The starting design is a 73-residue, three-helix minibinder against the Death on curing protein (Doc toxin) from Betaproteobacteria.

Target sequence: MTSYRVILAEEGAEDLLRIEDFMIESELGGATPDLDVVRRLRDAVDRALRLLEFSPYSCRKASRALNDQQRELIIPFGQSGLVAAFEVRGDVVRIGAVRHQLEQDVQ

Starting design: SSRERVENRAKILDPEYERQLEKLLARAEKALEIVRARIRALGATELGERVERQAKELIEEVREELEEVIRRR

Backbone model:
């Protein structure tokens, strides 16, 4: 079984912090705050990152990939989920960005 | 589990991870202050008390993660 070393690069870590901060702020401003959503996000990210240790190529190619090693991990969460962009280099998986998954505009 | 999450994230360190955890902890502590002010201003409610518990739990989890990161140095 091939095992990969997963590295969350500075850019990816900053993206996650920004998302978590925004989620806390959004919940506190709402009518029925629920900060457990942040804990659930952290759990979802953890489970997703463990997938990358063993199966990074099971993830889809990035939408603008320059090569087969540039992949995106879908992190199921909430209404639209998150996407972690990563690149495989040898036995290292480097996560360089995390963003909200864009959802279709329904008008 | 929160212990398992702490250990898994500590293994994927980069040089900035400790700093990012400190920022998240500060944000969580601010959230607790906001919740407490709301409870004080509007009176205790079941929702407010629940959110306070959630904020405390988040703070503890992030603090444990930060401690594990430091321990692995």
């Amino acid at each position: 079984m091939t095992s990969y070393r997963v590295i969350l690069a500075e850019e990816g870590a900053e993206d996650l912090l920004r998302i978590e901060d925004f989620m806390i702020e959004s919940e506190l401003g709402g009518a029925t705050p629920d900060l457990d959503v942040v804990r659930r996000l952290r759990d979802a990210v953890d489970r997703a990152l463990r997938l990358l240790e063993f199966s990074p190529y099971s993830c889809r190619k990035a939408s603008r990939a320059l090569n087969d090693q540039q992949r995106e991990l879908i992190i199921p969460f909430g209404q639209s989920g998150l996407v972690a962009a990563f690149e495989v280099r040898g036995d290292v998986v480097r996560i360089g960005a995390v963003r909200h998954q864009l959802e279709q505009d329904v008008q | 589990s929160s212990r398992e999450r702490v250990e898994n994230r500590a293994k994927i360190l980069d040089p900035e991870y400790e700093r990012q955890l400190e920022k998240l902890l500060a944000r969580a502590e601010k959230a607790l202050e906001i919740v407490r002010a709301r409870i004080r201003a509007l009176g205790a409610t079941e929702l407010g008390e629940r959110v306070e518990r959630q904020a405390k739990e988040l703070i503890e989890e992030v603090r444990e993660e930060l401690e594990e990161v430091i321990r692995r140095r």

The binder's first helix and following loop meet the target's Arg42, Asp43, Asp46 and Arg50 and its strand at Val6 to Leu8. Helix 2 runs along target Ala13, Leu17 and Leu28, while helix 3 covers Pro33 to Arg42. All structures and binding outcomes here are predicted, not measured.

## Mutant 1

Q54Y+E65W replaces binder Gln54, which hydrogen-bonds to target Asp34 and the Leu35 backbone, and binder Glu65, which pairs with target Arg42. With these substitutions, predicted binding falls sharply. No reliable pose emerges; lost polar contacts or added bulk could be responsible.

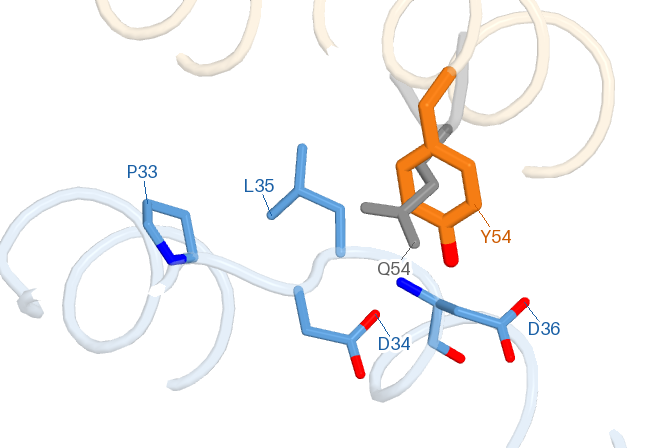
Q54Y overlaid on the earlier pose, with the old side chain gray, the new one orange and target Pro33 to Asp36 blue. These views use one predicted model apiece and draw its polar contacts as dashes; the text follows the consensus of the predictions, so the two can differ.

## Mutant 2

K23E reverses the charge of a helix 2 lysine that grazes target Leu17. Introduced into the working design, it produces a large predicted loss in binding. The complex becomes uncertain, possibly because this acidic target helix repels glutamate.

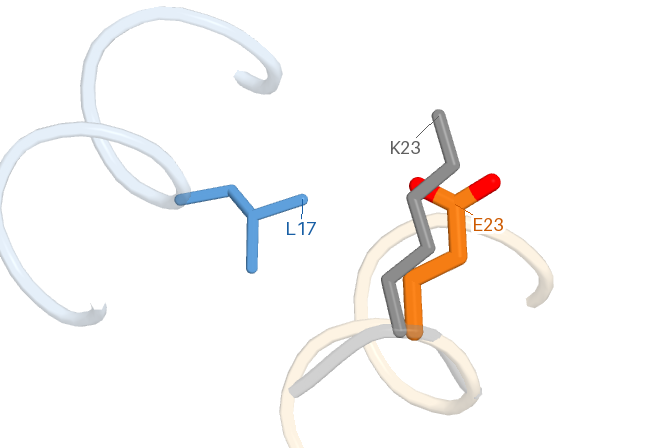
K23E overlaid on the earlier pose beside target Leu17.

## Mutant 3

In R19H+R27K+V51L, the arginines lightly touch target Glu10 and Asp21, respectively, and the valine rests on Pro33 and Leu35. The combination is expected to raise affinity and becomes the working design. Binder Lys27 forms salt bridges with target Asp21 and Glu25 and contacts Ile24. Binder Leu51 keeps the valine's partners, and His19 has no stable contact. The salt bridges may explain the gain, though no substitution is isolated.

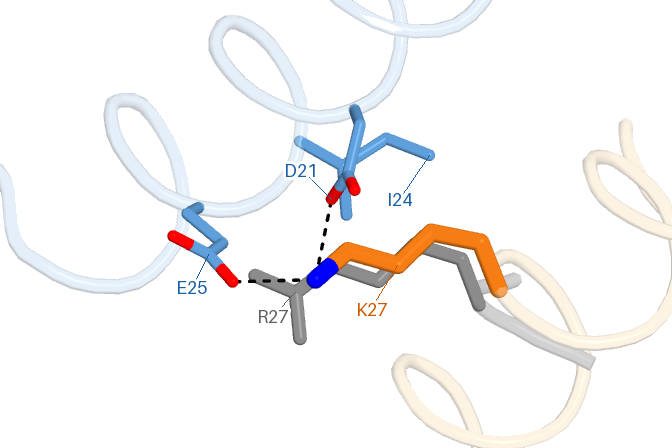
R27K with target Asp21, Ile24 and Glu25.

## Mutant 4

L21V+L58R alters binder Leu21, which brushes target Arg42, and binder Leu58, which lies against target Val38 and Arg39. When both change, predicted binding drops steeply. No dependable pose results, perhaps because arginine brings positive charge into a packing site beside target Arg39.

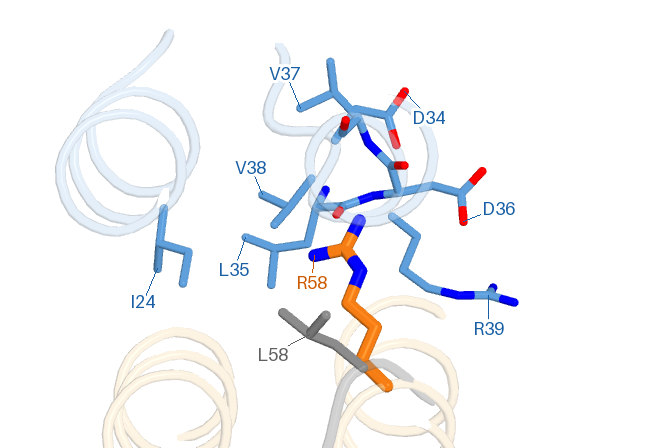
L58R overlaid on the earlier pose near target Val38 and Arg39.

## Mutant 5

V35F+L47I+Q54K changes residues that respectively graze target Leu28, contact Pro33, and hydrogen-bond to Asp34 and Leu35. In the working design, the set produces a large loss in modelled binding. The binder cannot be placed reliably. Losing its Gln54 is a plausible cause, but so is the bulkier phenylalanine.

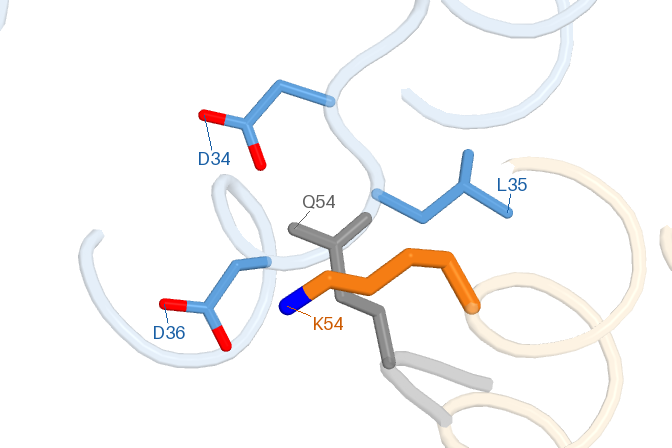
Q54K with target Asp34, Leu35 and Asp36.

## Mutant 6

R50W removes a helix 3 arginine that hydrogen-bonds to the backbone of target Pro33. It is expected to lower affinity greatly. No clear pose remains, suggesting that a large aromatic ring fits poorly beside this target loop.

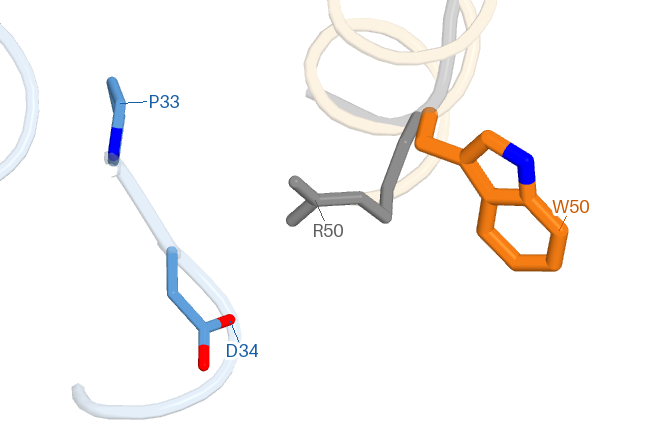
R50W overlaid on the earlier pose near target Pro33 and Asp34.

## Mutant 7

D14N+Q20Y replaces a loop aspartate touching target Ile7 and a helix 2 glutamine touching Ala13, Glu14 and Leu17. With this pair, predicted binding rises greatly, and the mutant becomes the working design. Binder Asn14 adds a hydrogen bond to the target's Leu8 backbone. Binder Tyr20 lies against target Leu16, Leu17 and Glu20 and hydrogen-bonds to Glu20 and Arg42. Its ring and hydroxyl seem suited to this partly nonpolar, partly charged surface, although either substitution may contribute.

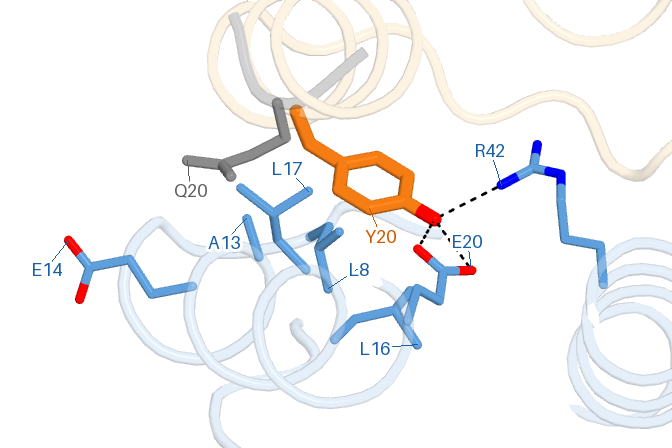
Q20Y with target Leu16, Leu17, Glu20 and Arg42.

## Mutant 8

L47R+L51V+E57K changes two leucines that together cover target Pro33 and Leu35, and a glutamate paired with Arg39 but close to Asp36. Introduced together, they produce no net change in predicted binding and are not kept. The arginine meets target Thr32, the valine retains Pro33 and Leu35, and the lysine touches Arg39 without a salt bridge. These positions appear tolerant, unless opposing effects cancel.

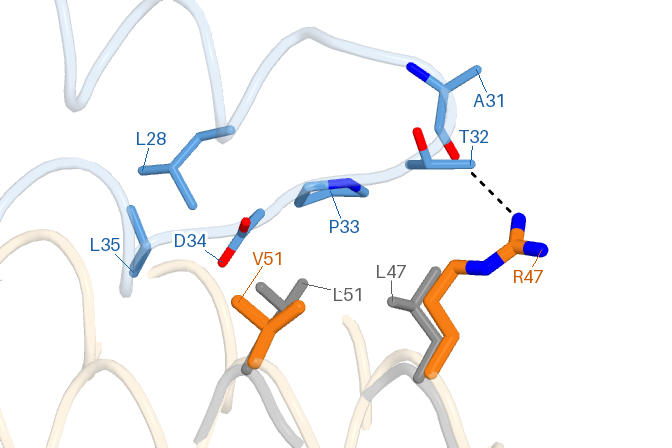
L47R+L51V with target Thr32, Pro33 and Leu35.

## Mutant 9

N14G+K23R replaces the asparagine contacting target Ile7 and Leu8 and the lysine resting on Leu17. The pair is expected to leave affinity about the same and is not adopted. Binder Gly14 loses steady contact, while Arg23 stays on target Leu17. The asparagine's hydrogen bond may be dispensable, or new loop contacts with target Leu49 and Arg50 may compensate.

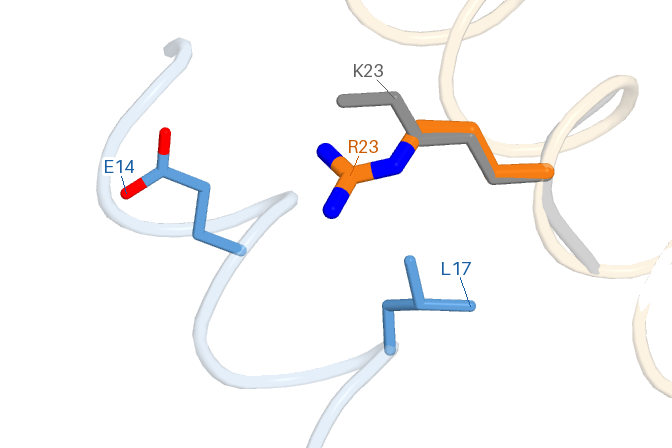
K23R with target Glu14 and Leu17.

## Mutant 10

I12V+E16M+L58V alters residues lying on target Val6 and Ile7, Ala9 and Glu10, and Val38 and Arg39, respectively. With all three, predicted binding goes down. Binder Val12 disengages, Met16 touches target Glu10 and Ala13, and binder Val58 keeps only target Val38. The shorter valines probably pack less fully, though methionine may share the blame.

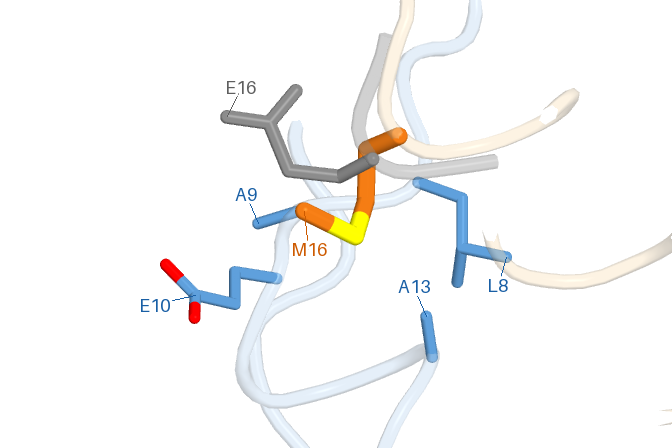
E16M with target Ala9, Glu10 and Ala13.

## Mutant 11

L13S changes a loop leucine whose backbone hydrogen-bonds to target Arg5. In the working design, it produces essentially no change in predicted binding and is not retained. Serine only grazes that arginine, suggesting that neither the bond nor the leucine side chain matters much.

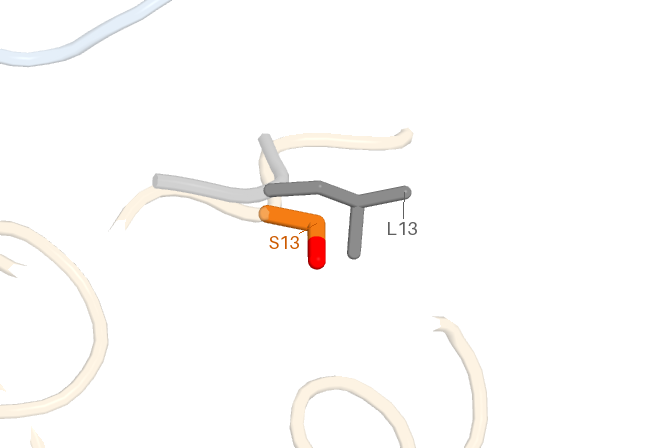
L13S, with no target residue near enough to show.

## Mutant 12

A10V enlarges a loop alanine whose backbone hydrogen-bonds to target Asp46. It is expected to raise affinity and joins the working design. Valine keeps the bond and adds packing against target Leu49, Arg50 and Glu53, apparently filling space that alanine leaves empty.

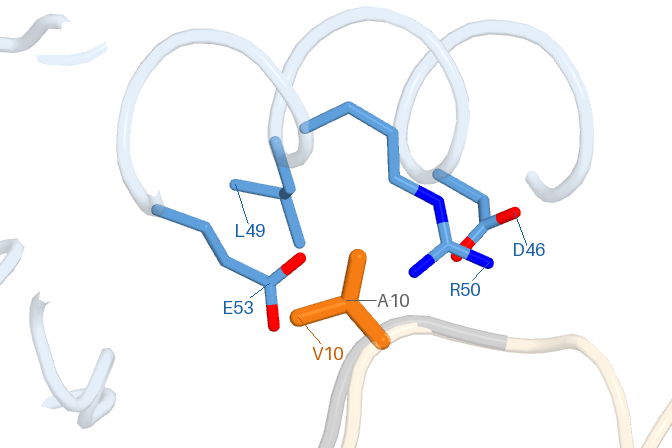
A10V with target Asp46, Leu49, Arg50 and Glu53.

## Mutant 13

I34S+R50K+E65K replaces residues that respectively touch target Leu28, hydrogen-bond to Pro33 and pair with Arg42. When these are made, predicted binding falls sharply. The serine loses contact, binder Lys50 only brushes target Pro33, and binder Lys65 switches to target Asp46. Lost nonpolar packing and charge reversal beside target Arg42 are both plausible causes.

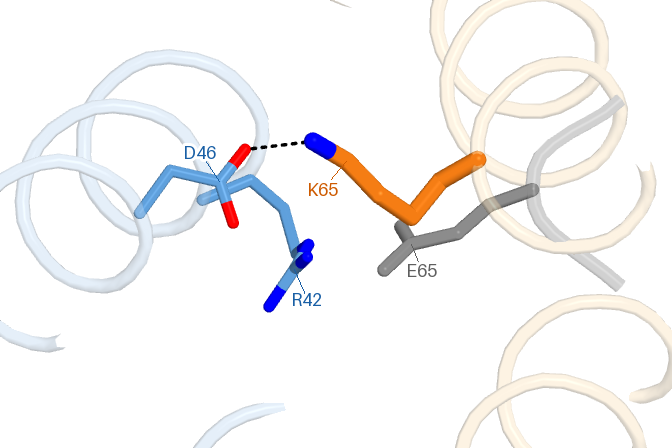
E65K with target Arg42 and Asp46.

## Mutant 14

R9E+E16D changes an arginine that pairs with target Asp43, touches Asp46 and hydrogen-bonds to the Arg42 backbone, plus a glutamate on Ala9 and Glu10. Introduced together, they produce a loss in computed binding. Binder Glu9 leaves those partners and merely grazes target Arg5. Binder Asp16 hydrogen-bonds to the backbone of target Glu10 but sits near its negative charge. Charge mismatch at either site could account for the loss.

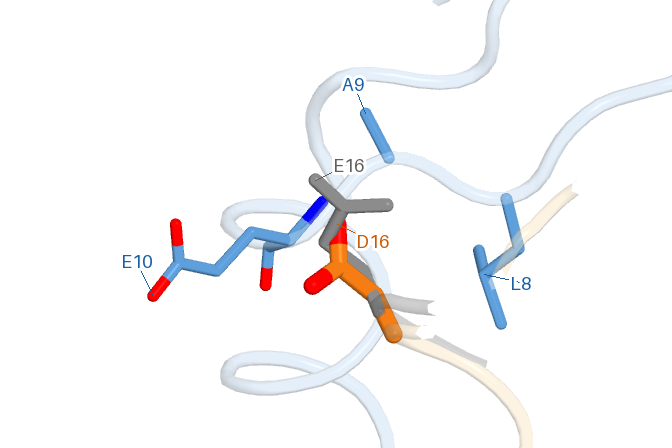
E16D with target Leu8, Ala9 and Glu10.

## Mutant 15

V10F enlarges the valine nestled against target Leu49, Arg50 and Glu53. It is expected to lower affinity. Phenylalanine makes no stable contact, and neighbouring binder residues lose bonds to target Asp43 and Arg50. The ring is probably too large for the site and unsettles the loop.

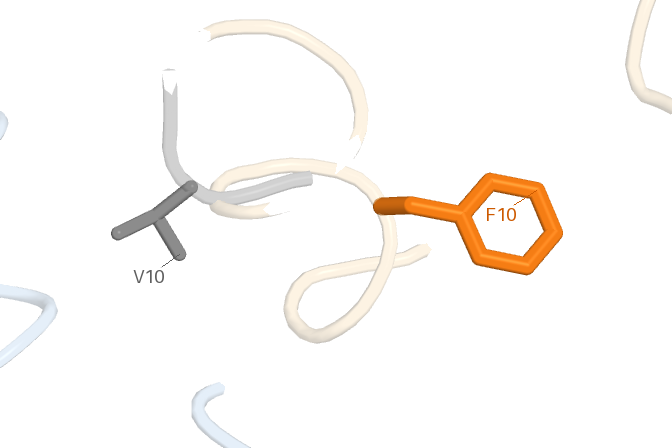
V10F with the earlier binder overlaid on the new pose and no target residue near enough to show.

## Mutant 16

N14Y replaces the asparagine that touches target Ile7 and hydrogen-bonds to the Leu8 backbone. With tyrosine here, predicted binding goes down. The packing survives, but the bond disappears and binder Ile12 leaves target Val6. Since glycine is tolerated in mutant 9, bulk is a likelier cause than the missing bond.

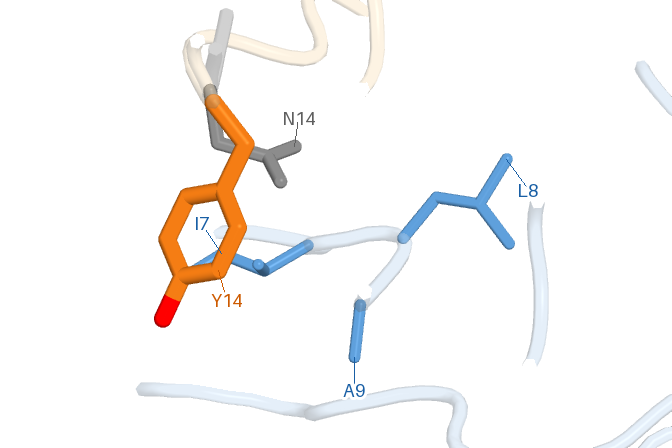
N14Y with target Ile7, Leu8 and Ala9.

## Mutant 17

K27R+R50E changes the lysine on target Leu17 and Asp21 and the arginine bonded to Pro33. In the working design, the pair produces no net change in predicted binding and is not kept. Binder Arg27 preserves the salt bridge to target Asp21 and touches Ile24. Binder Glu50 loses the hydrogen bond and lies near target Asp36, so that bond appears nonessential.

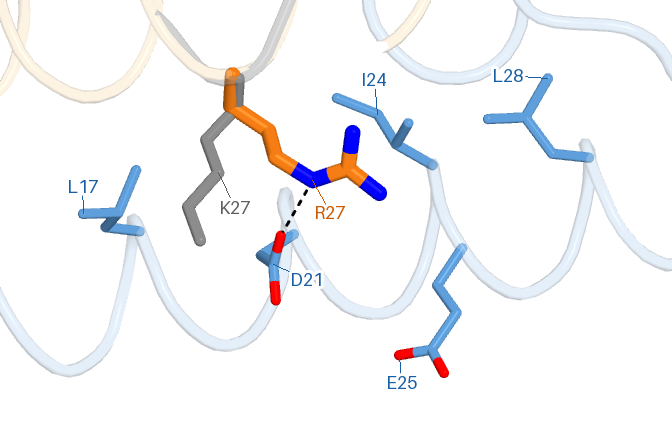
K27R with target Leu17, Asp21 and Ile24.

## Mutant 18

R9Q+Y20D+L51W replaces the arginine paired with target Asp43, the tyrosine bridging Glu20 and Arg42, and the leucine on Pro33 and Leu35. It is expected to lower affinity greatly. The pose shifts: glutamine skims target Arg5 to Ile7, aspartate approaches the like-charged Glu14, and tryptophan rests on Thr32 and Pro33. Losing several anchoring contacts at once probably displaces the binder.

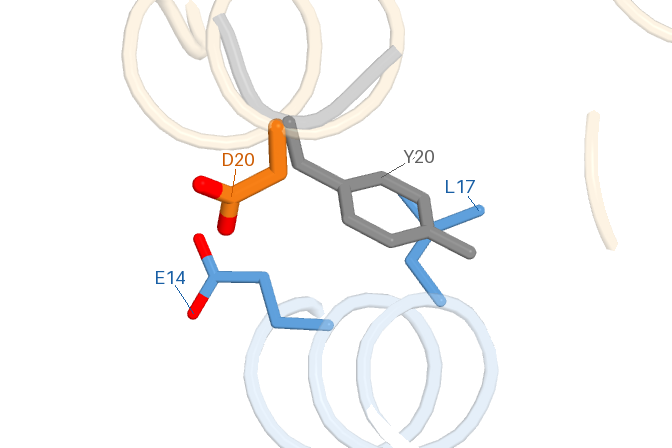
Y20D near target Glu14 and Leu17, with the earlier binder overlaid on the new pose.

## Mutant 19

N8W+Q54R+L58W alters an asparagine whose backbone bonds to target Arg50, the glutamine on Asp34 to Asp36, and the leucine on Val38 and Arg39. With these substitutions, predicted binding drops steeply. Binder Trp8 contacts target Leu49 and Arg50, and binder Trp58 meets target Ile24 and Val38. The new arginine pairs with target Asp36 but approaches Arg39. Binder Arg9 and Val10 lose contacts, suggesting that the larger side chains disturb the wider fit.

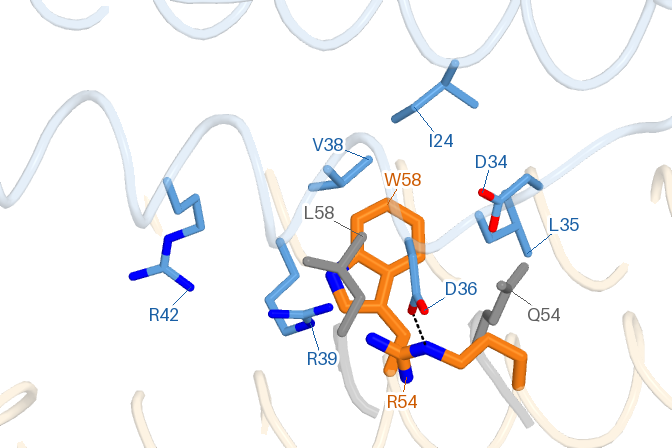
Q54R+L58W with target Ile24, Asp36, Val38 and Arg39.

## The final design

The best design is mutant 12, which carries A10V+D14N+R19H+Q20Y+R27K+V51L. It has a confidently modelled interface and is predicted to bind far better than the starting design.

Final sequence: SSRERVENRVKILNPEYEHYLEKLLAKAEKALEIVRARIRALGATELGERLERQAKELIEEVREELEEVIRRR

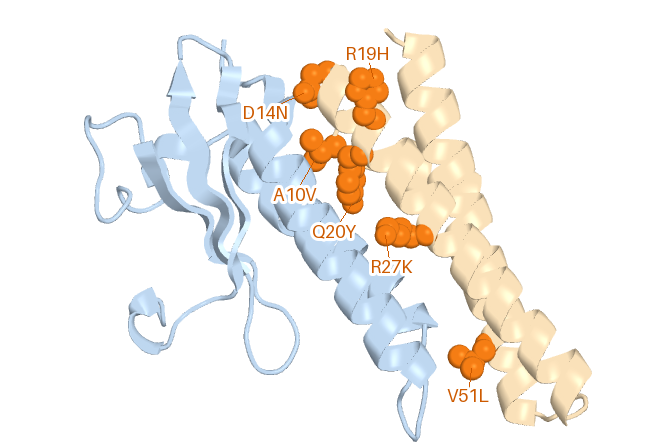
The final complex, with the target pale blue, the binder pale orange and side chains that differ from the start as orange spheres.

## What the target wants

In the binder's first loop, the predictions favor arginine at position 9 facing target Asp43, and valine at 10, which outperforms both alanine and phenylalanine. Along helix 2, they favor tyrosine at 20 linking target Glu20 and Arg42, and positive residues at 23 and 27 facing the acidic target helix. On helix 3, they favor keeping Gln54 for hydrogen bonding, Leu58 for packing and Glu65 for its salt bridge to target Arg42. Among these positions, only 10 and 23 are tested alone, so the other preferences are inferred from combinations.

Binder positions 13, 47 and 57 appear more forgiving, and 51 accepts leucine or valine. The predictions disfavor glutamate at 23 and bulky aromatics at 10, 14 and 50, as well as combinations that shorten packing residues at 12 and 58 or reverse the charge at 9 or 65.